Reading a minibinder interface on glutathione S-transferase

Target, a glutathione S-transferase from Actinomycetota: MTTSTPILHITERSLWEAARARGTYEMSTRGRTLQEEGFIHCSTRAQLPRTAAFYEGVDDLVVLVVDPSRLDAPVKYEAAKPGGEEFPHVYGPIPVDAVVDVETWD

Starting binder, 92 residues: SNSNAKYSESFSTKDYTGDVSAERDGDKITVSLKLSGIKDKNGKKQTYKMSLIYDIKDPDKFKIISIENPDDVDHLHFLGIINDAIEEILKQ

In silico complex, binder last:
């Protein structure tokens, strides 16, 4: 059994707690939903600090550590321009049991 | 290293056109991004602009200077464009 490298999703703790109650996480970034964006925006560990910079001023952030092997939805590494830096995008809900750790973001 | 390096690029996708520029002044890199034809949440095409400062000595932080039309656009979707421009400056 080979585990995959985790992908990371920064979000508000309240959104994660609501997802825990429902069984799936269905938000994308800063108040946008999976349905609105078509995917959940994620980061690699190396990408996370700069991603987090866009949440300046938002309290009580957490980082969902997602095991991609536990996802039902496709993960696509995509860029916003041709040849650009790619970020992992999850094209569907993240099951709560695919979140293998929850870290605080200071 | 070139402490006054400059970089600019124009690009297109099926959904929008973009212009990104970056200029280094010592340890600071200012990045400006303009995306034309971006659809907002109501489906209306808008021009999105963002400007920020990156400090080479503090590589995990940005200082956002300004954002135009921020409410209906996923700013994080475009982070890679910003990162690429910074890397192009640092190559010089």
């Amino acid at each position: 059994m080979t585990t995959s490298t985790p992908i990371l999703h920064i979000t508000e703790r309240s959104l994660w707690e609501a997802a825990r109650a429902r069984g799936t996480y269905e938000m994308s970034t800063r108040g946008r939903t999976l349905q609105e964006e078509g995917f959940i925006h994620c980061s690699t560990r190396a990408q996370l600090p700069r991603t987090a910079a866009f949440y300046e001023g938002v309290d009580d952030l957490v980082v969902l550590v997602v095991d991609p092997s536990r996802l039902d939805a496709p993960v696509k590494y995509e860029a916003a321009k041709p040849g650009g830096e790619e970020f992992p995008h999850v094209y569907g809900p993240i099951p709560v049991d695919a979140v293998v750790d929850v870290e605080t973001w200071d | 290293s070139n402490s006054n390096a400059k970089y600019s690029e124009s690009f297109s996708t099926k959904d929008y056109t973009g212009d990104v520029s970056a200029e280094r002044d010592g340890d600071k890199i200012t990045v400006s991004l303009k995306l034309s034809g971006i659809k907002d949440k109501n489906g209306k095409k808008q021009t999105y602009k963002m400007s920020l400062i990156y400090d080479i000595k503090d590589p995990d932080k940005f200082k956002i200077i300004s954002i135009e039309n921020p409410d209906d656009v996923d700013h994080l979707h475009f982070l890679g464009i910003i990162n690429d421009a910074i890397e192009e400056i640092l190559k010089q």

The site combines a helical stretch of the target, bearing R50, T51, F54 and Y55, with loops around T29 to R32 and A80 to E85. The binder meets it with its helix and nearby strands and loops. All structures here are computer models, and every effect on binding is predicted from them, not measured. Each variant is compared with the working design, the best so far. Mutations always belong to the binder.

1. Problem: What does E9D+F62N do to the starting binder? Solution: It is predicted to bind worse and is set aside. Strand residue D9 keeps the salt bridge to target K81, but loop residue N62 gives up phenylalanine's contacts with target R50, A53 and F54. Losing that aromatic cover may be costly, though binder D84 also loses its bridge to K81.

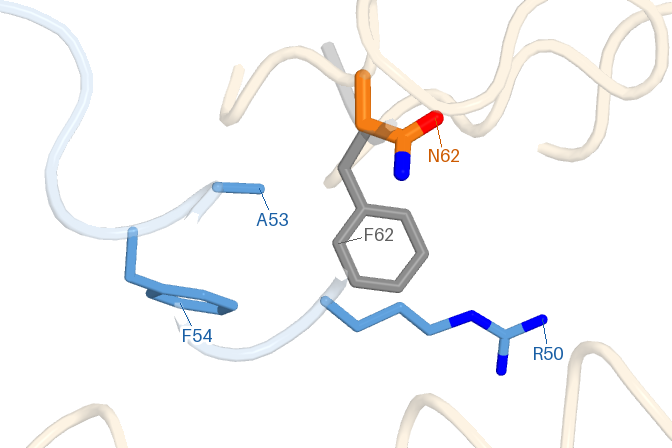
F62N beside target R50, A53 and F54, with the old side chain gray, the new one orange and target residues blue. Here and below, any dashes link polar atoms that lie close in one sampled model; the text counts only contacts that most of the models share.

2. Problem: How does I38V+H75P fare? Solution: Predicted binding improves, and this becomes the working design. Strand position 38 has no steady target contact with either side chain. P75 lies against target F54 as histidine did, while binder D74 and L76 now reach target R30. Proline often suits the start of a helix and may settle this segment, but neither mutation is tested alone.

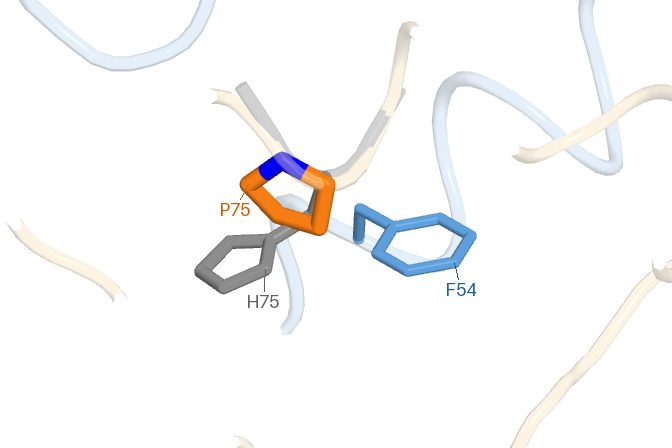
H75P next to target F54.

3. Problem: What follows from L79E+E87D in the helix? Solution: Predicted binding is about the same, so the working design stays. E79 keeps leucine's contacts with target T51, F54 and F87 and hydrogen-bonds to target H41 and T51. D87 forms a salt bridge with target R50. However, binder residues 79, Y54 and P59 let go of R50, so gains and losses may cancel.

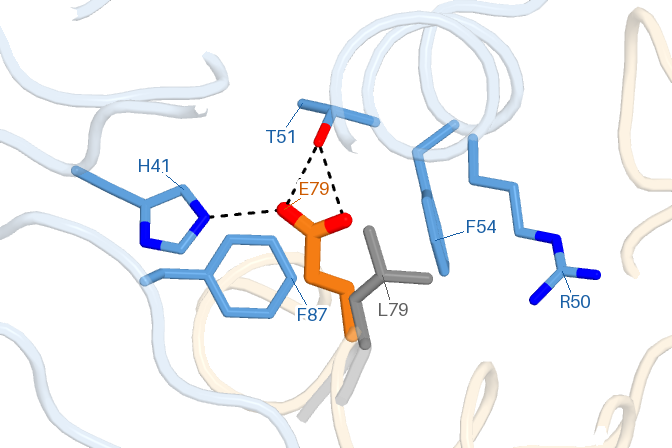
L79E among target H41, R50, T51, F54 and F87.

4. Problem: What is the effect of S12M+D84R? Solution: The variant is predicted to bind worse and is dropped. Strand position 12 only grazes target P82 either way. In the helix, D84 has a salt bridge to target K81 and a hydrogen bond to the target's E85 backbone, while R84 bonds only to the target's G83 backbone. Reversing the charge near a lysine is the likelier cause.

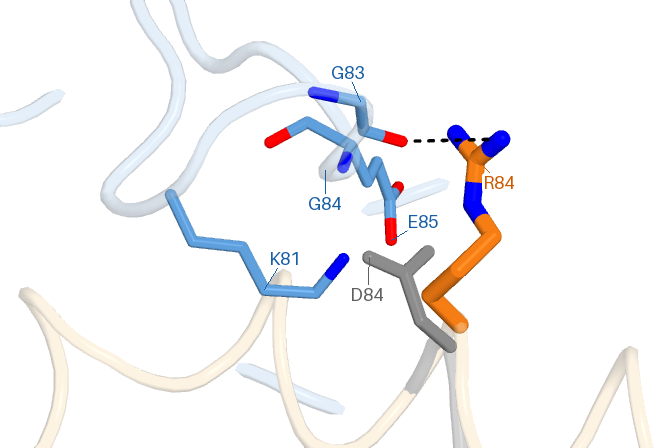
D84R with target K81, G83, G84 and E85.

5. Problem: Where does D74T+I81A lead? Solution: It leads to weaker predicted binding and is not kept. Loop residue D74 hydrogen-bonds to target T29 and rests against target R30 and R32, whereas neutral T74 merely brushes T29. In the helix, A81 still touches target K81 but no longer A80. Either loss could matter.

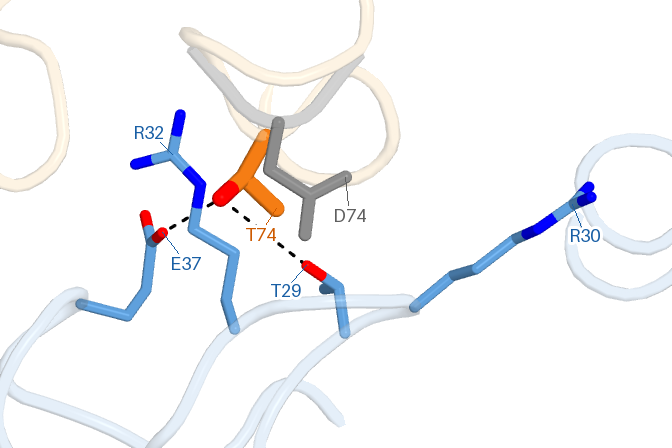
D74T near target T29, R30, R32 and E37.

6. Problem: Does F11W+D60N change anything? Solution: The prediction hardly moves, and the working design stands. On the first strand, W11 retains contact with target K81 and adds P82. Loop residue N60 touches target P49 as aspartate did. This edge seems to accept a larger ring without rewarding it.

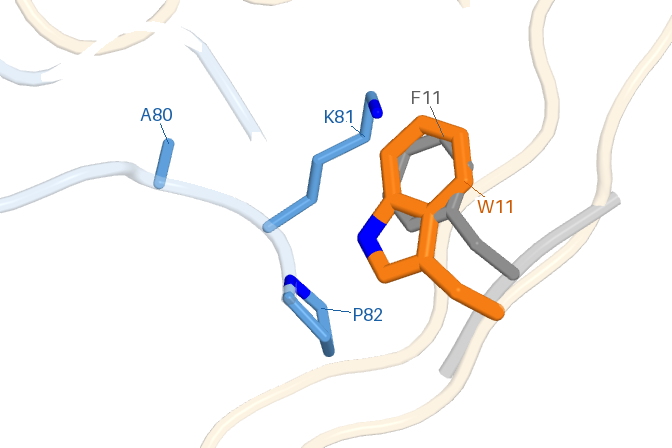
F11W alongside target A80, K81 and P82.

7. Problem: What happens with L76H+D84E? Solution: This variant is predicted to bind far worse and is discarded. Helix residue L76 nestles among target T29, R30, T51, F54 and Y55. H76 keeps T29 and F54 and adds target H41, but loses the rest, suggesting that a polar ring fits poorly. E84 preserves the bridge to target K81 but loses the backbone hydrogen bond to target E85, which may add to the cost.

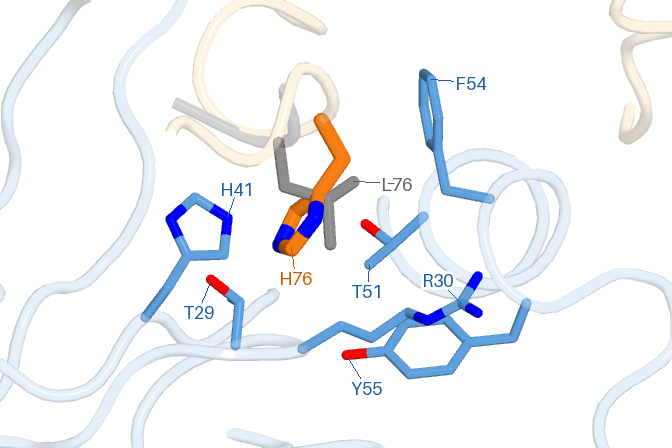
L76H amid target T29, R30, H41, T51, F54 and Y55.

8. Problem: How does the helix respond to N83G+I86A? Solution: Predicted binding weakens, so neither mutation is kept. N83 hydrogen-bonds to target R50 and E85, which glycine has no side chain to do. A86 loses isoleucine's faint touch on R50, and binder Y54 and P59 also release that arginine. A looser hold on R50 is a plausible explanation, and glycine may also destabilize the helix.

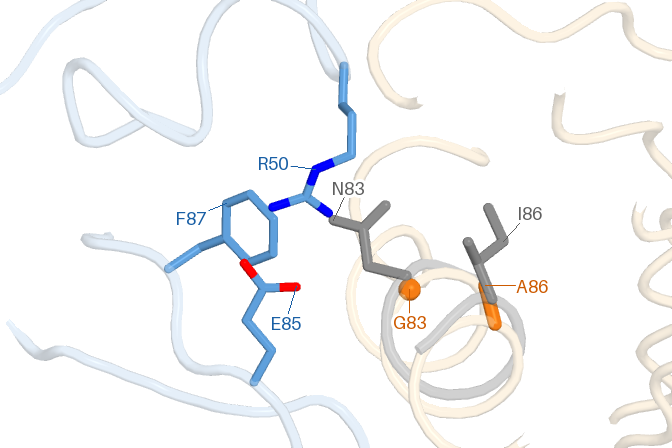
N83G and I86A with target R50, E85 and F87.

9. Problem: What comes of P59V+L76D+N83R? Solution: Far worse binding is predicted, and the variant is dropped. D76 hydrogen-bonds to target H41 and H89 but abandons leucine's largely hydrophobic seat. R83 bridges to target E85 while bringing positive charge close to target R50, and loop residue V59 loses the backbone hydrogen bond to R50. The new polar contacts apparently cannot offset these changes.

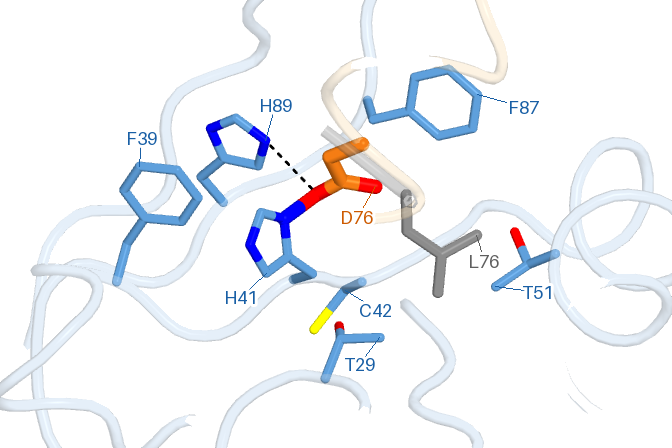
L76D with target T29, F39, H41, C42, T51, F87 and H89.

10. Problem: How does D74Y+E87D compare? Solution: It is predicted to bind worse and is left behind. Y74 keeps target R30 and reaches target F54 and Y55, but loses T29 and R32. Binder D72 also loses its backbone hydrogen bond to R32, and D87 makes no steady contact this time. As in variant 5, removing the aspartate may unseat this loop.

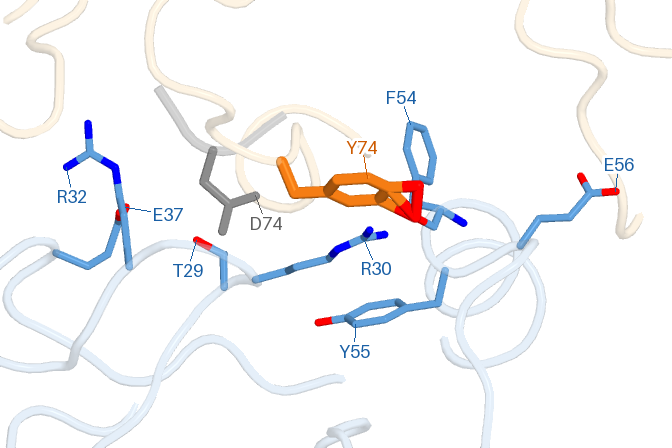
D74Y with target T29, R30, R32, E37, F54, Y55 and E56.

11. Problem: What does P59E+D72K+V73Y do in the loops? Solution: Predicted binding is essentially unchanged, and the working design remains. E59 and K72 lose backbone hydrogen bonds to target R50 and R32, respectively, and Y73 makes no steady contact. Those bonds appear dispensable here.

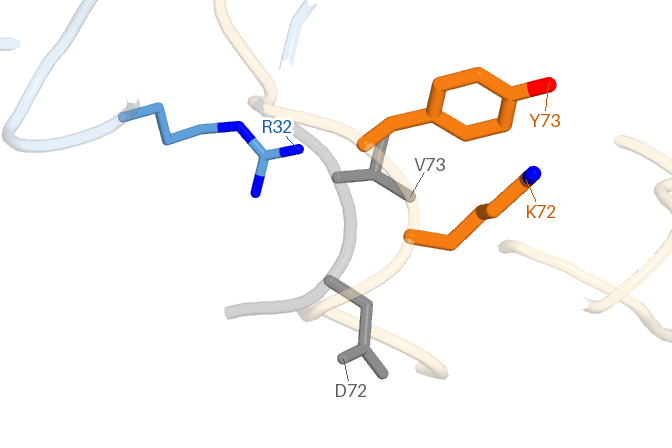
D72K and V73Y near target R32.

12. Problem: What results from F11Y+F62Y+P75F? Solution: The variant is predicted to bind worse and is not adopted. Y11 still meets target K81. Y62 gains a hydrogen bond to target R50 but leaves A53 and F54, and F75 only skims target F54. Binder D74 and L76 lose the target R30 contacts that arrived with variant 2. Despite the extra aromatic bulk, F54 is less well covered, which may explain the decline.

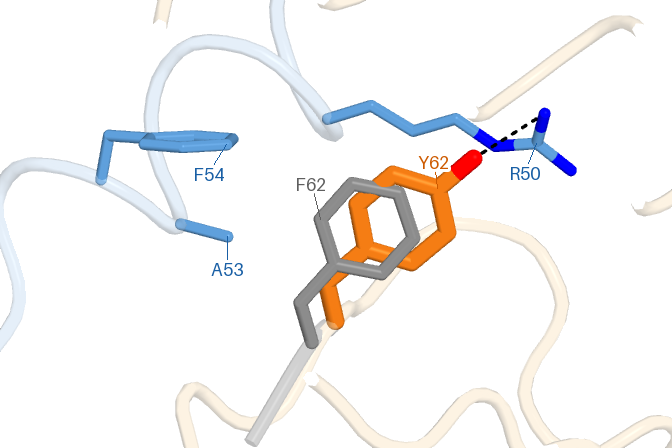
F62Y beside target R50, A53 and F54.

13. Problem: What is the outcome of D74E+L76G+G80D? Solution: Predicted binding is far worse, so the working design is retained. G76 leaves the leucine's seat empty. The longer E74 loses the hydrogen bond to target T29 and lies against the like-charged target E37. Helix residue D80 hydrogen-bonds to target H41, evidently without compensating. Variants 7 and 9 also point toward L76, though it never changes alone.

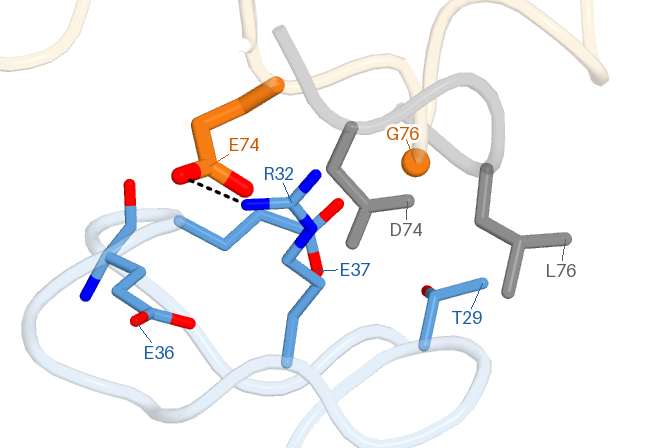
D74E and L76G with target T29, R32, E36 and E37, the old binder laid onto the new pose.

14. Problem: How does N69I+L79E+E87D perform? Solution: It is predicted to bind better and becomes the working design. E79 again hydrogen-bonds to target H41 and T51, and D87 bridges to target R50. The only difference from variant 3 is N69I, so that mutation tips the balance in this setting. Yet loop position 69 has no steady target contact before or after. Its effect is presumably indirect, and the contacts do not explain it.

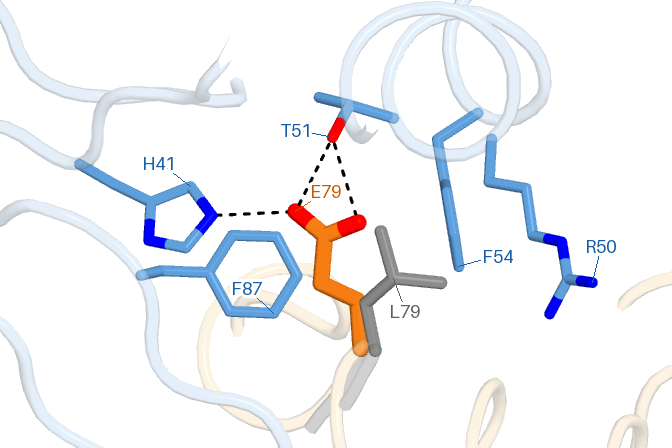
L79E with target H41, R50, T51, F54 and F87.

15. Problem: What does V73Y+H77S+E79L do? Solution: The result is predicted to bind far worse and is discarded. Y73, like valine, only grazes target R32. In the helix, S77 trades histidine's contact with target F39 for a hydrogen bond to target E37. L79 regains target R50 but cannot hydrogen-bond to H41 or T51, and binder L52 and I67 leave target F54. Since earlier working designs carry L79, the loss of H77 may share the blame.

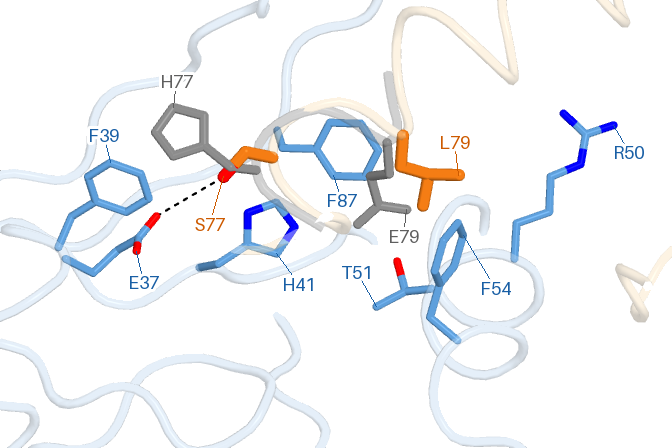
E79L and H77S with target E37, F39, H41, R50, T51, F54 and F87.

16. Problem: What about I81E+I86W? Solution: Predicted binding falls sharply, and neither mutation is kept. W86 gains contact with target R50, but E81 loses isoleucine's fit against target A80 and K81, forming no salt bridge with the lysine. Binder Y16 also loses its hydrogen bond to the A80 backbone. Together with variant 5, this suggests that position 81 needs nonpolar bulk, although tryptophan could contribute to the drop.

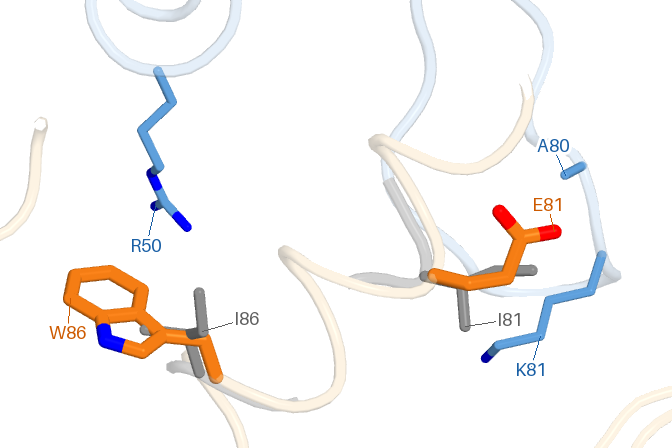
I81E and I86W with target R50, A80 and K81.

17. Problem: What changes with K61R+I67Y+I86L? Solution: It is predicted to bind about as well, and the working design stays. Loop residue R61 reaches target W105 and hydrogen-bonds to the target's D106 backbone, while strand residue Y67 loses contact with target F54. L86, like isoleucine, only brushes target R50. The gain and loss may cancel, or both may be minor.

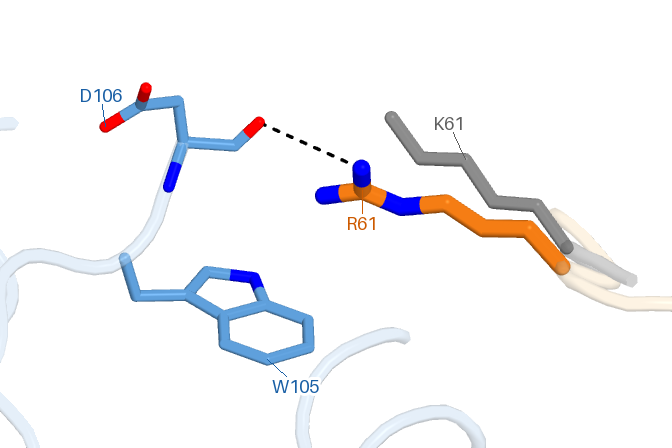
K61R next to target W105 and D106.

The best design overall is variant 14, which carries I38V+N69I+H75P+L79E+E87D. It is predicted to bind far better than the starting binder, and its modelled interface is confident.

Final sequence: SNSNAKYSESFSTKDYTGDVSAERDGDKITVSLKLSGVKDKNGKKQTYKMSLIYDIKDPDKFKIISIEIPDDVDPLHFEGIINDAIDEILKQ

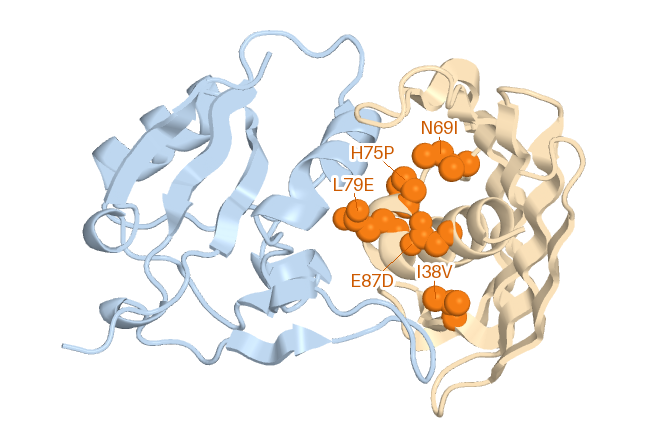
The whole final complex, with the target pale blue, the binder pale orange and side chains that differ from the start as orange spheres.

What does this target want from a binder? Because mutations come in groups, the lessons for single positions are inferences. The predictions favor a helix with leucine at 76, seated against target T29, T51, F54 and Y55, and isoleucine at 81 against target A80 and K81. They also favor nonpolar cover for target F54, supplied by binder P75, L52 and I64, along with binder F62 beside target R50 and binder H77 against target F39.

Among polar side chains, the predictions favor aspartate at 74 for target T29 and R32, asparagine at 83 between target R50 and E85, and aspartate at 84 for target K81. Binder E79, facing target H41 and T51, and binder D87, facing target R50, bring a predicted gain only when joined by I69.

The changes to avoid are polar residues or glycine at 76, a small or charged residue at 81, positive charge at 83 or 84, and replacement of D74, even by glutamate. In these models, a new hydrogen bond seldom repays the loss of a well-fitted hydrophobic side chain.